Shaping a minibinder against a Bacillus DUF3994 domain-containing protein

A tryptophan stands out in the largely helical binding site on the target, a DUF3994 domain-containing protein from Bacillus. Facing it is a 63-residue, three-helix minibinder.

Target sequence: MKVKKLVTLAVPFMLLVGCGSEKTDAKPKEKVESKAETKEKLSKDKYPDRITAISTEFLQKVTEMSETAKDRTTSDNEVSKKILAQVKDIQKIIKKFDTIEPPVEYRDAHKDILKAVDCYKEAYSIQEEILTSDKKADEKELKDKAVKSKDLLKKGSELWVSGYKPIQDAIVGKTNEIKDNSDSKTDSLSTSDTSTLSNKDVQLSISGKELVGEWGSYEGSEFIKAVEFLEDGTYIAYDDKGKTPYEQNHMEGSWFYTQEKNQVSLTAKEVVKNGKKIDTSQLKVAVDYKVDSFKDDSFKMTDAKGNSLQAEKRK

Starting binder: MSFQEELLERLKERFEKEFDELEKDESRSTILKYIFKSSYELMIYMFENAGGFPFARKLAAFL

Modelled complex:
């Protein structure tokens, strides 16, 4: 019964004039509206991180979709099904911007972000239409939709970059503040910048460039390589702390460092075990490591399961 | 050249190559070529113009 009431709301403007039953609608509009809105109210300090997290989730799905679109290991029909699911995931992600009530300091920025989100919503709705079209659809109509969607993506991105500017400035400002404070702890104590600064003793560059190199352990003068982080953003990890030959056992993938979390993330793109490549298509899980210490060309880092990686840099 | 600038340059070179190869592939559907192109252009634009910092870390995971 409640669904039929809602459906008749879509038509009532014409019927209300005729029905005169407007007295049933006259007063209590507020009750319906007040139940529908649940927005996350964010403080000045938390708003930049929340917007950045949603935007990162969005860009990651866009990246995955580009990889799926070039996949030649399955049919175009199977690829299109995956793309459709990814478009629907993107639609869910970008709706998260609608659930945010910005603090006053970011109100104007948030307006531009929501304008960008409206462009993205329309663009991905068009992509969904294209992907679910009947095969009888006019090729010119599909091309026109694709052009419109591309133009909306471009317009949305321009608006988003404009709105994101003050958010980015705030994130960069936090990073610089953390670096400045690390110089001042000569004990004086303690004026004490307290727990919010507690992990500053492990301060790597924003990129984590200090992690680049060969890491492992020494047995006498022999270096046993356990992991290598490369400047190109790839890593090579060796099984059994480097005691097993590379050709028999290794893992390769991408690494990156998140300074705000003091965290290294590893993905697995290639795994070789007993001389044979393992199918990694279902192993796209990144493993996150907290950097526990970084000193004197040595580190310790620990994943969420308590597994630790501890190593010295090759001299 | 900074690490982030090298990542951007490597990202552009990789996608330009893959985009050229995909455009020449007459067996791949026009819709899938369009999806790849639009997604790629969005990623590059965001990396160049959104300050790259949080996006650079995610892009490095895909390189």
């Amino acid at each position: 019964m409640k669904v039929k009431k809602l459906v008749t709301l879509a038509v009532p403007f014409m019927l209300l004039v005729g029905c005169g039953s407007e007295k049933t609608d006259a007063k209590p509009k507020e009750k319906v509206e007040s139940k529908a809105e649940t927005k996350e109210k964010l403080s000045k300090d938390k708003y930049p991180d929340r917007i950045t997290a949603i935007s990162t989730e969005f860009l990651q799905k866009v990246t995955e979709m580009s990889e799926t679109a070039k996949d030649r290991t399955t049919s175009d029909n199977e690829v299109s099904k995956k793309i459709l699911a990814q478009v629907k995931d993107i639609q869910k992600i970008i709706k998260k911007f609608d659930t945010i009530e910005p603090p006053v300091e970011y109100r104007d920025a948030h307006k531009d972000i929501l304008k960008a989100v409206d462009c993205y919503k329309e663009a991905y709705s068009i992509q969904e239409e294209i992907l679910t079209s009947d095969k009888k659809a006019d090729e010119k109509e599909l091309k026109d939709k694709a052009v419109k969607s591309k133009d909306l993506l471009k317009k949305g991105s321009e608006l988003w970059v404009s709105g994101y500017k003050p958010i980015q400035d705030a994130i960069v400002g936090k990073t610089n503040e953390i670096k400045d404070n690390s110089d001042s702890k000569t004990d004086s104590l303690s004026t004490s910048d307290t727990s919010t600064l507690s992990n500053k003793d492990v301060q790597l560059s924003i990129s984590g460039k200090e992690l680049v190199g060969e890491w492992g352990s020494y047995e006498g003068s022999e270096f046993i390589k356990a992991v290598e982080f490369l400047e190109d953003g790839t890593y090579i990890a060796y099984d059994d702390k480097g005691k097993t030959p590379y050709e028999q056992n290794h893992m390769e993938g991408s690494w990156f460092y998140t300074q705000e979390k003091n965290q290294v993330s590893l993905t697995a793109k290639e795994v070789v075990k007993n001389g044979k490549k393992i199918d990694t298509s279902q192993l796209k899980v990144a493993v996150d490591y907290k950097v526990d210490s970084f000193k004197d060309d040595s580190f310790k880092m620990t994943d969420a399961k308590g597994n630790s990686l501890q190593a010295e840099k090759r001299k | 050249m900074s690490f982030q600038e090298e990542l951007l340059e490597r990202l552009k070179e990789r996608f330009e190559k893959e985009f050229d190869e995909l455009e020449k592939d007459e067996s791949r559907s026009t819709i899938l070529k369009y999806i790849f192109k639009s997604s790629y252009e969005l990623m590059i634009y965001m990396f160049e113009n959104a300050g790259g910092f949080p996006f650079a870390r995610k892009l490095a995971a895909f390189l």

Every structure and binding effect described here is a computational prediction, not a measurement. Each step mutates the running best, initially the starting binder.

1. Which binds more tightly, the running best or a variant with lysine in place of Ile31 and leucine in place of Ser38, both in helix 2? Result: Neither; they are predicted to be about equivalent. Lys31 still touches target Ile130 and adds a hydrogen bond to the target's Ser133 backbone. Leu38 rests against target Gln127, Ser149, Lys150 and Leu153, a patch the serine hardly reaches. The binder shifts without net benefit, and neither mutation is kept.

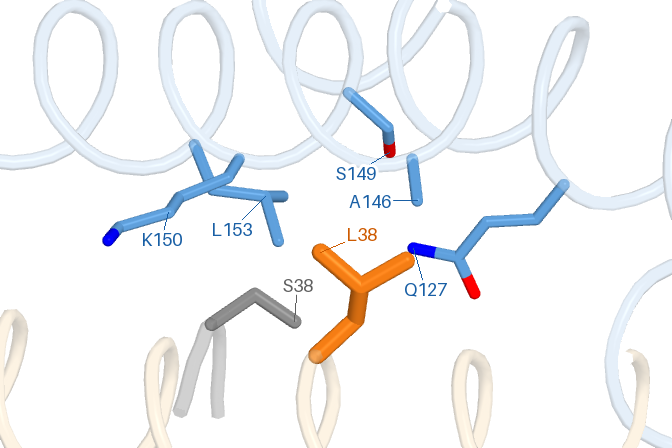
Leucine (orange) in place of binder Ser38 (gray), with target Gln127, Ser149, Lys150 and Leu153 in blue. Each close-up shows one of several predicted models, with close polar atoms joined by dashes; the text follows the consensus of the predictions, so the two can differ.

2. Does lysine in place of Ser38 improve, impair or maintain binding? Result: It likely impairs predicted binding. Lys38 lies against target Lys150, which loses its salt bridge to binder Glu41. Since leucine is tolerated here in step 1, the positive charge is a plausible culprit.

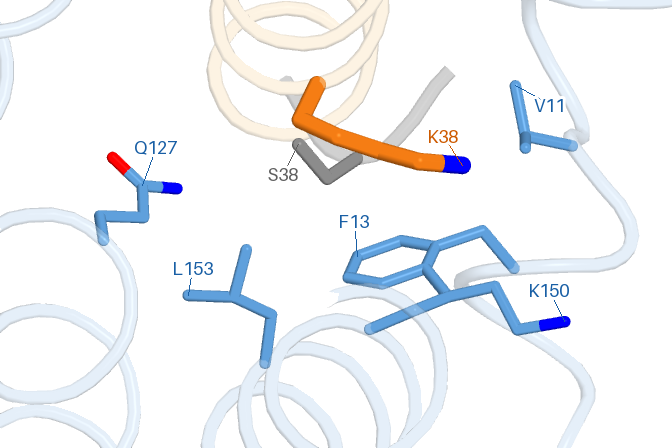
Lysine in place of binder Ser38, with target Gln127, Lys150 and Leu153.

3. Does leucine in place of Arg57, in helix 3, improve recognition of the target? Result: No; predicted recognition is essentially unaffected. The arginine leans on target Phe256, whereas the leucine finds no lasting partner in the shifted complex, suggesting that this contact is dispensable.

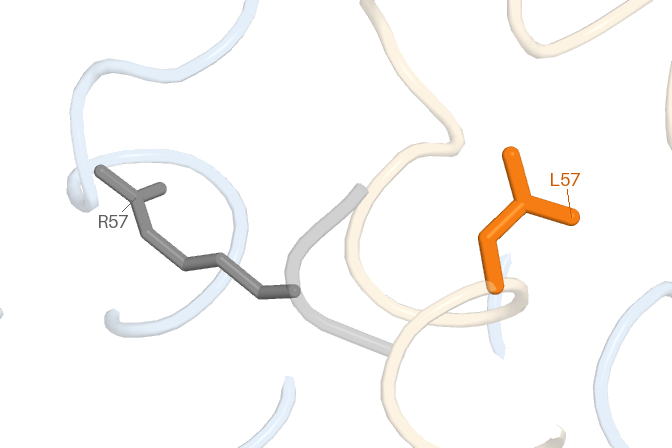
Leucine in place of binder Arg57, with the earlier binder overlaid on the new pose.

4. Do arginine in place of Phe3 (helix 1) and phenylalanine in place of Leu42 (helix 2) favour or disfavour binding? Result: Together they disfavour it in the prediction. Position 3, previously free, meets target Asp232. Phe42 keeps the leucine's contacts with target Phe58, Val62 and Tyr120 and adds Leu153. The binder moves, perhaps to accommodate the ring, but either mutation could be responsible.

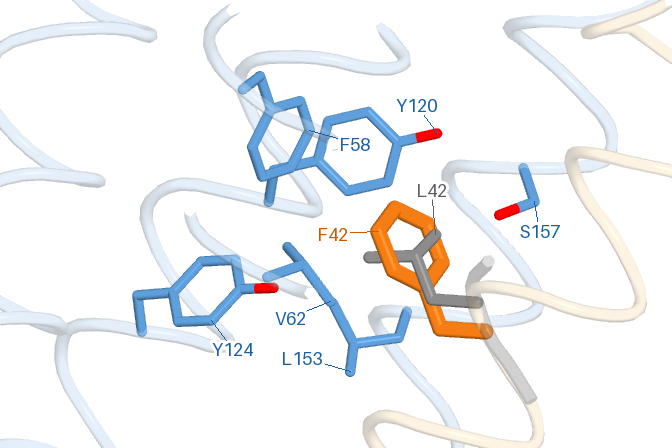
Phenylalanine in place of binder Leu42, with target Phe58, Val62, Tyr120 and Leu153.

5. Is binding preserved with methionine in place of Glu18, in helix 1? Result: No, predicted binding is reduced. Methionine still touches target Lys70 but cannot form the glutamate's salt bridge with it. That loss apparently outweighs relief from the like charge of target Glu67.

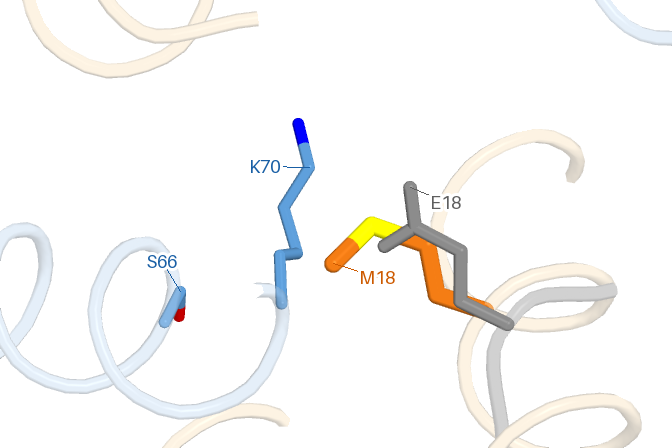
Methionine in place of binder Glu18, with target Ser66 and Lys70 and the earlier binder overlaid on the new pose.

6. Which binds more tightly, the running best or a variant with phenylalanine in place of Ser39, in helix 2? Result: The running best is predicted to. Serine sits against target Ser66, while the ring reaches target Met65 and Ile83. The binder's loop at Ser27 and Arg28 also rearranges its contacts, suggesting that the bulk fits poorly.

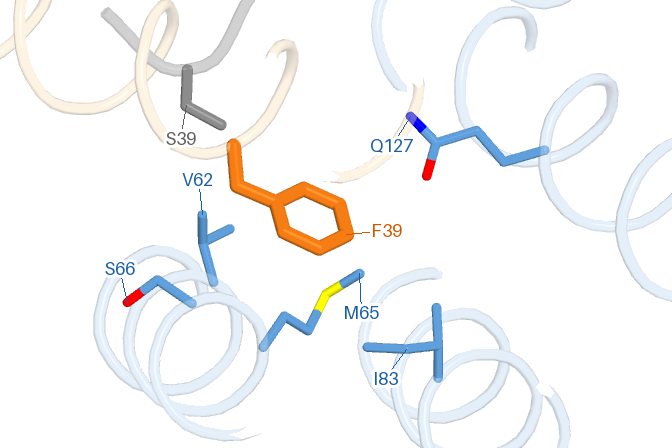
Phenylalanine in place of binder Ser39, with target Met65, Ser66 and Ile83.

7. Do phenylalanine in place of Leu7 (helix 1) and leucine in place of Ile35 (helix 2) improve, impair or maintain binding? Result: They are expected to impair it. Phe7 gains a contact with target Val285. Leu35 keeps target Gln127 but trades Met65, Ala69 and Ile83 for Leu131 as the binder shifts. Isoleucine's shape may suit that hydrophobic patch better, though neither mutation is tested alone.

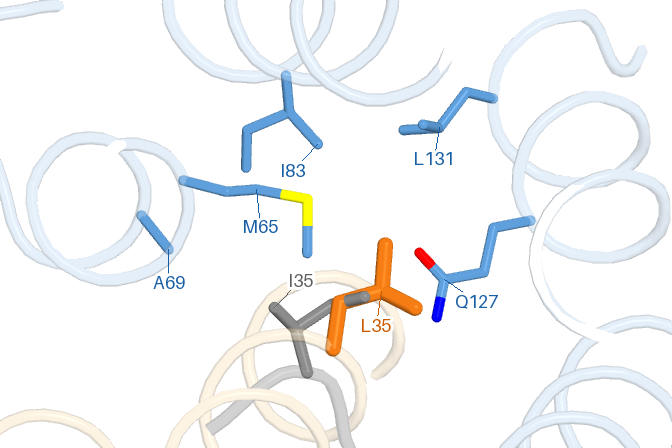
Leucine in place of binder Ile35, with target Met65, Ala69, Ile83, Gln127 and Leu131.

8. Do tyrosine in place of Lys58 and isoleucine in place of Leu59, both in binder helix 3, improve recognition? Result: Yes, predicted recognition improves, and this variant becomes the running best. Lysine touches target Thr56; tyrosine instead covers target Leu59, Gln60 and Thr63, hydrogen bonding to the Gln60 backbone and Thr63. Binder residue 59 only grazes the target before and after, so tyrosine looks the likelier contributor, but the gain belongs to the pair.

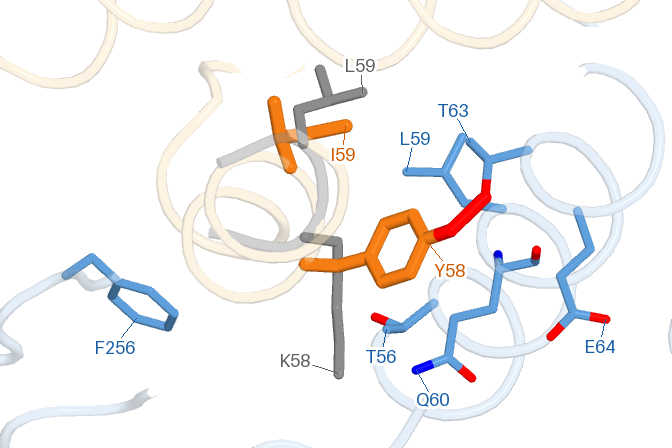
Tyrosine and isoleucine in place of binder Lys58 and Leu59, with target Thr56, Leu59, Gln60 and Thr63.

9. Does phenylalanine in place of Tyr34, in helix 2, favour or disfavour binding? Result: It is predicted to do neither. The ring stays against target Gln127 and Ala146, but loses contact with target Lys150 and hydrogen bonds to Ser149 and the Ala146 backbone. The hydroxyl seems to add little.

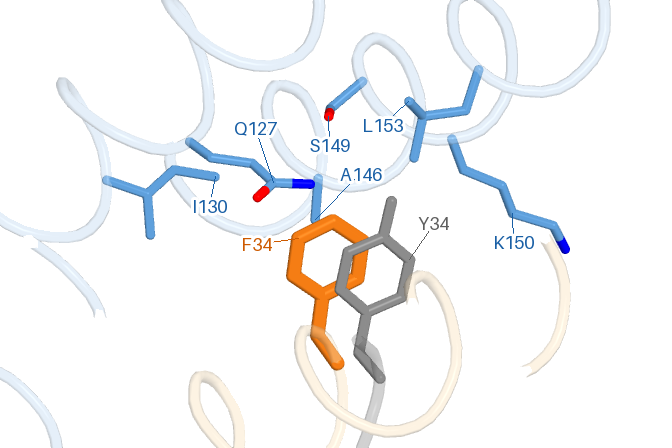
Phenylalanine in place of binder Tyr34, with target Gln127, Ala146, Ser149 and Lys150.

10. Is binding preserved with proline in place of Ser39? Result: No, predicted binding is greatly reduced. Serine nestles against target Ser66, but the variant cannot be placed reliably, so its contacts are unknown. Proline lacks the backbone hydrogen that a helix relies on and probably disrupts helix 2.

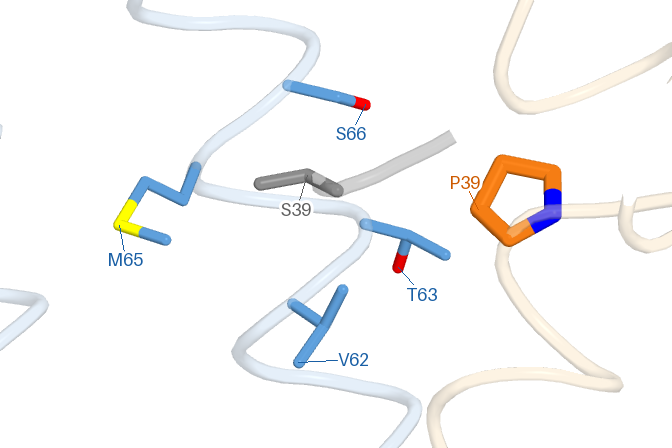
Proline in place of binder Ser39, overlaid on the earlier pose beside target Val62, Thr63, Met65 and Ser66.

11. Which binds more tightly, the running best or a variant with valine in place of Phe55, in helix 3? Result: The running best does, as modelled. Phenylalanine spans target Ser55, Thr56, Leu59 and Trp160, the site's tryptophan. Valine reaches only target Leu59, presumably leaving much of this surface uncovered.

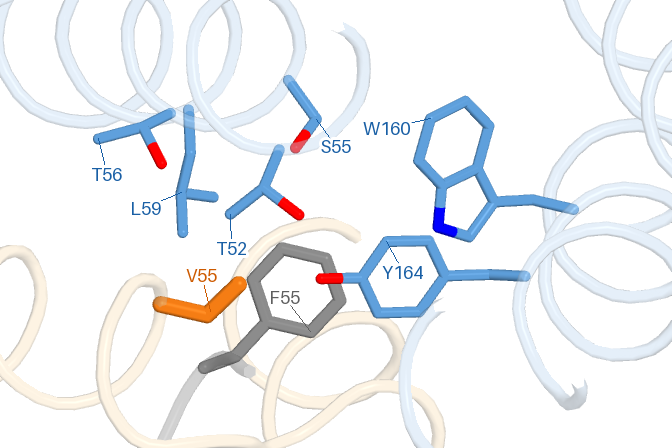
Valine in place of binder Phe55, with target Ser55, Thr56, Leu59 and Trp160.

12. Does histidine in place of Arg14, in helix 1, improve, impair or maintain binding? Result: It is predicted to impair binding severely. Arginine forms a salt bridge with target Glu67, despite nearby Lys70. The shorter, mostly neutral histidine merely brushes target Lys70, and the binder shifts, suggesting that the bridge is an anchor.

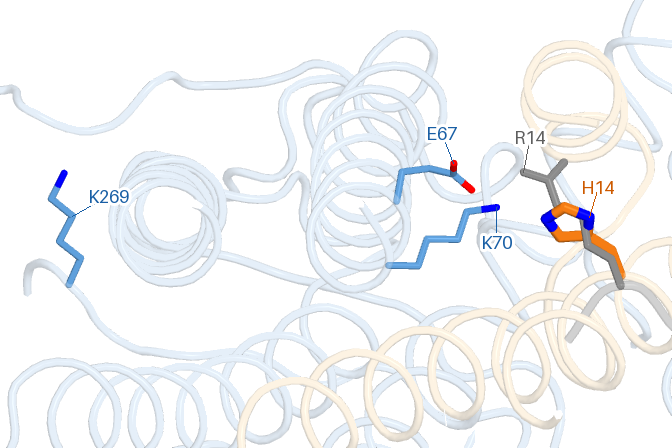
Histidine in place of binder Arg14, with target Glu67 and Lys70.

13. Does tyrosine in place of Glu21, in helix 1, improve recognition? Result: No; computed recognition is about the same. Glutamate scarcely reaches target Arg72 and tyrosine makes no consistent contact, as might be expected of a peripheral position.

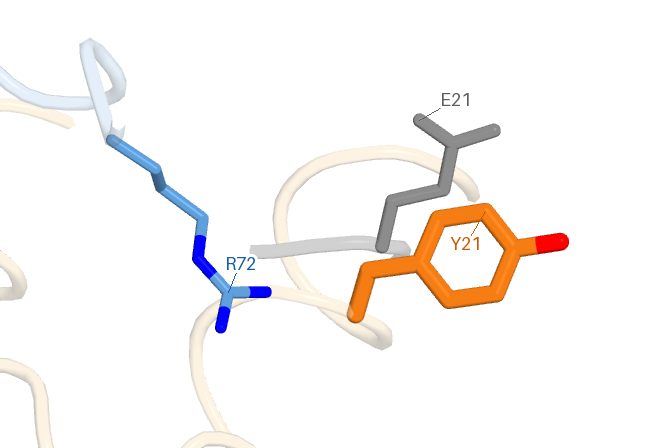
Tyrosine in place of binder Glu21, with target Arg72.

14. Does leucine in place of Tyr58, in helix 3, favour or disfavour binding? Result: It favours predicted binding and joins the running best. Leucine stays against target Leu59 and Gln60 while giving up target Thr63 and the tyrosine's hydrogen bonds. Compact hydrophobic packing may be what counts here, although the contacts alone do not explain the gain.

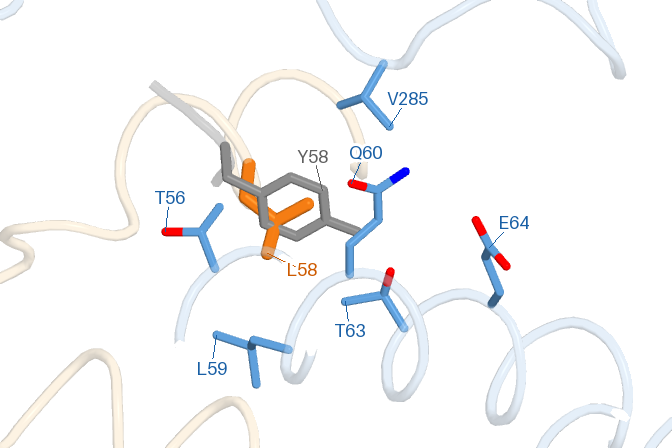
Leucine in place of binder Tyr58, with target Leu59, Gln60 and Thr63.

15. Is binding preserved with phenylalanine in place of Leu42, now as a lone mutation? Result: No, predicted binding is reduced. Leucine touches target Phe58 and Val62; the ring adds target Leu59, Tyr120 and Leu153, but binder Tyr40, Met43 and Tyr45 lose contacts. Consistent with step 4, extra bulk may unseat helix 2.

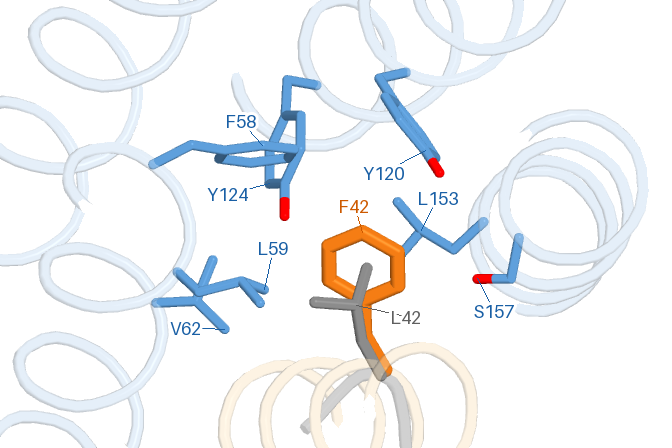
Phenylalanine in place of binder Leu42, with target Phe58, Leu59, Val62, Tyr120 and Leu153.

16. Which binds more tightly, the running best or a variant with lysine in place of Arg57, in helix 3? Result: Neither; they look equivalent in the prediction, so arginine stays. Both put a positive charge near target Lys261, which probably explains why little changes.

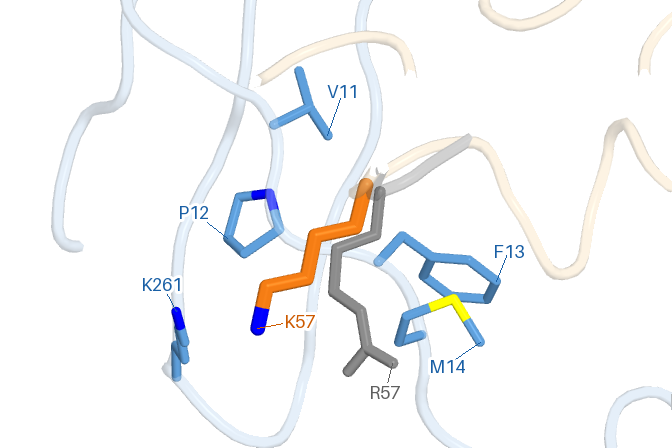
Lysine in place of binder Arg57, with target Lys261 and the earlier binder overlaid on the new pose.

The overall best design comes from step 14. It carries leucine in place of Lys58 and isoleucine in place of Leu59, and is predicted to bind far better than the starting binder.

Final binder: MSFQEELLERLKERFEKEFDELEKDESRSTILKYIFKSSYELMIYMFENAGGFPFARLIAAFL

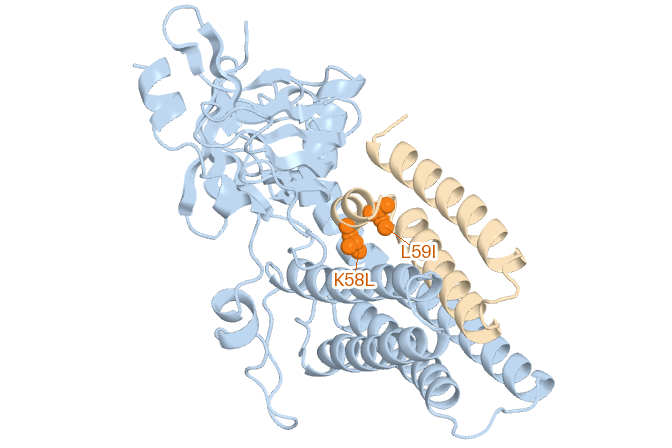
The final complex, with the target pale blue, the binder pale orange and the mutated binder side chains Leu58 and Ile59 as orange spheres.

The predictions favour a binder with a closely fitted hydrophobic face. That means a large aromatic residue at binder position 55 against target Trp160, leucine at 58 against target Leu59 and Gln60, and leucine at 42 against target Phe58 and Val62. Binder position 39 suits a small residue such as serine and, less certainly, position 35 suits isoleucine. Salt bridges also appear to carry the interface, from binder Arg14 to target Glu67 and from binder Glu18 to target Lys70. Binder positions 21 and 57 tolerate the mutations tried, and the ring at 34 can do without its hydroxyl.

On the binder, the predictions argue against breaking those bridges, shrinking residue 55, placing phenylalanine at 39 or 42, putting proline at 39, or setting a lysine at 38 beside target Lys150. Added contacts alone do not ensure better predicted binding.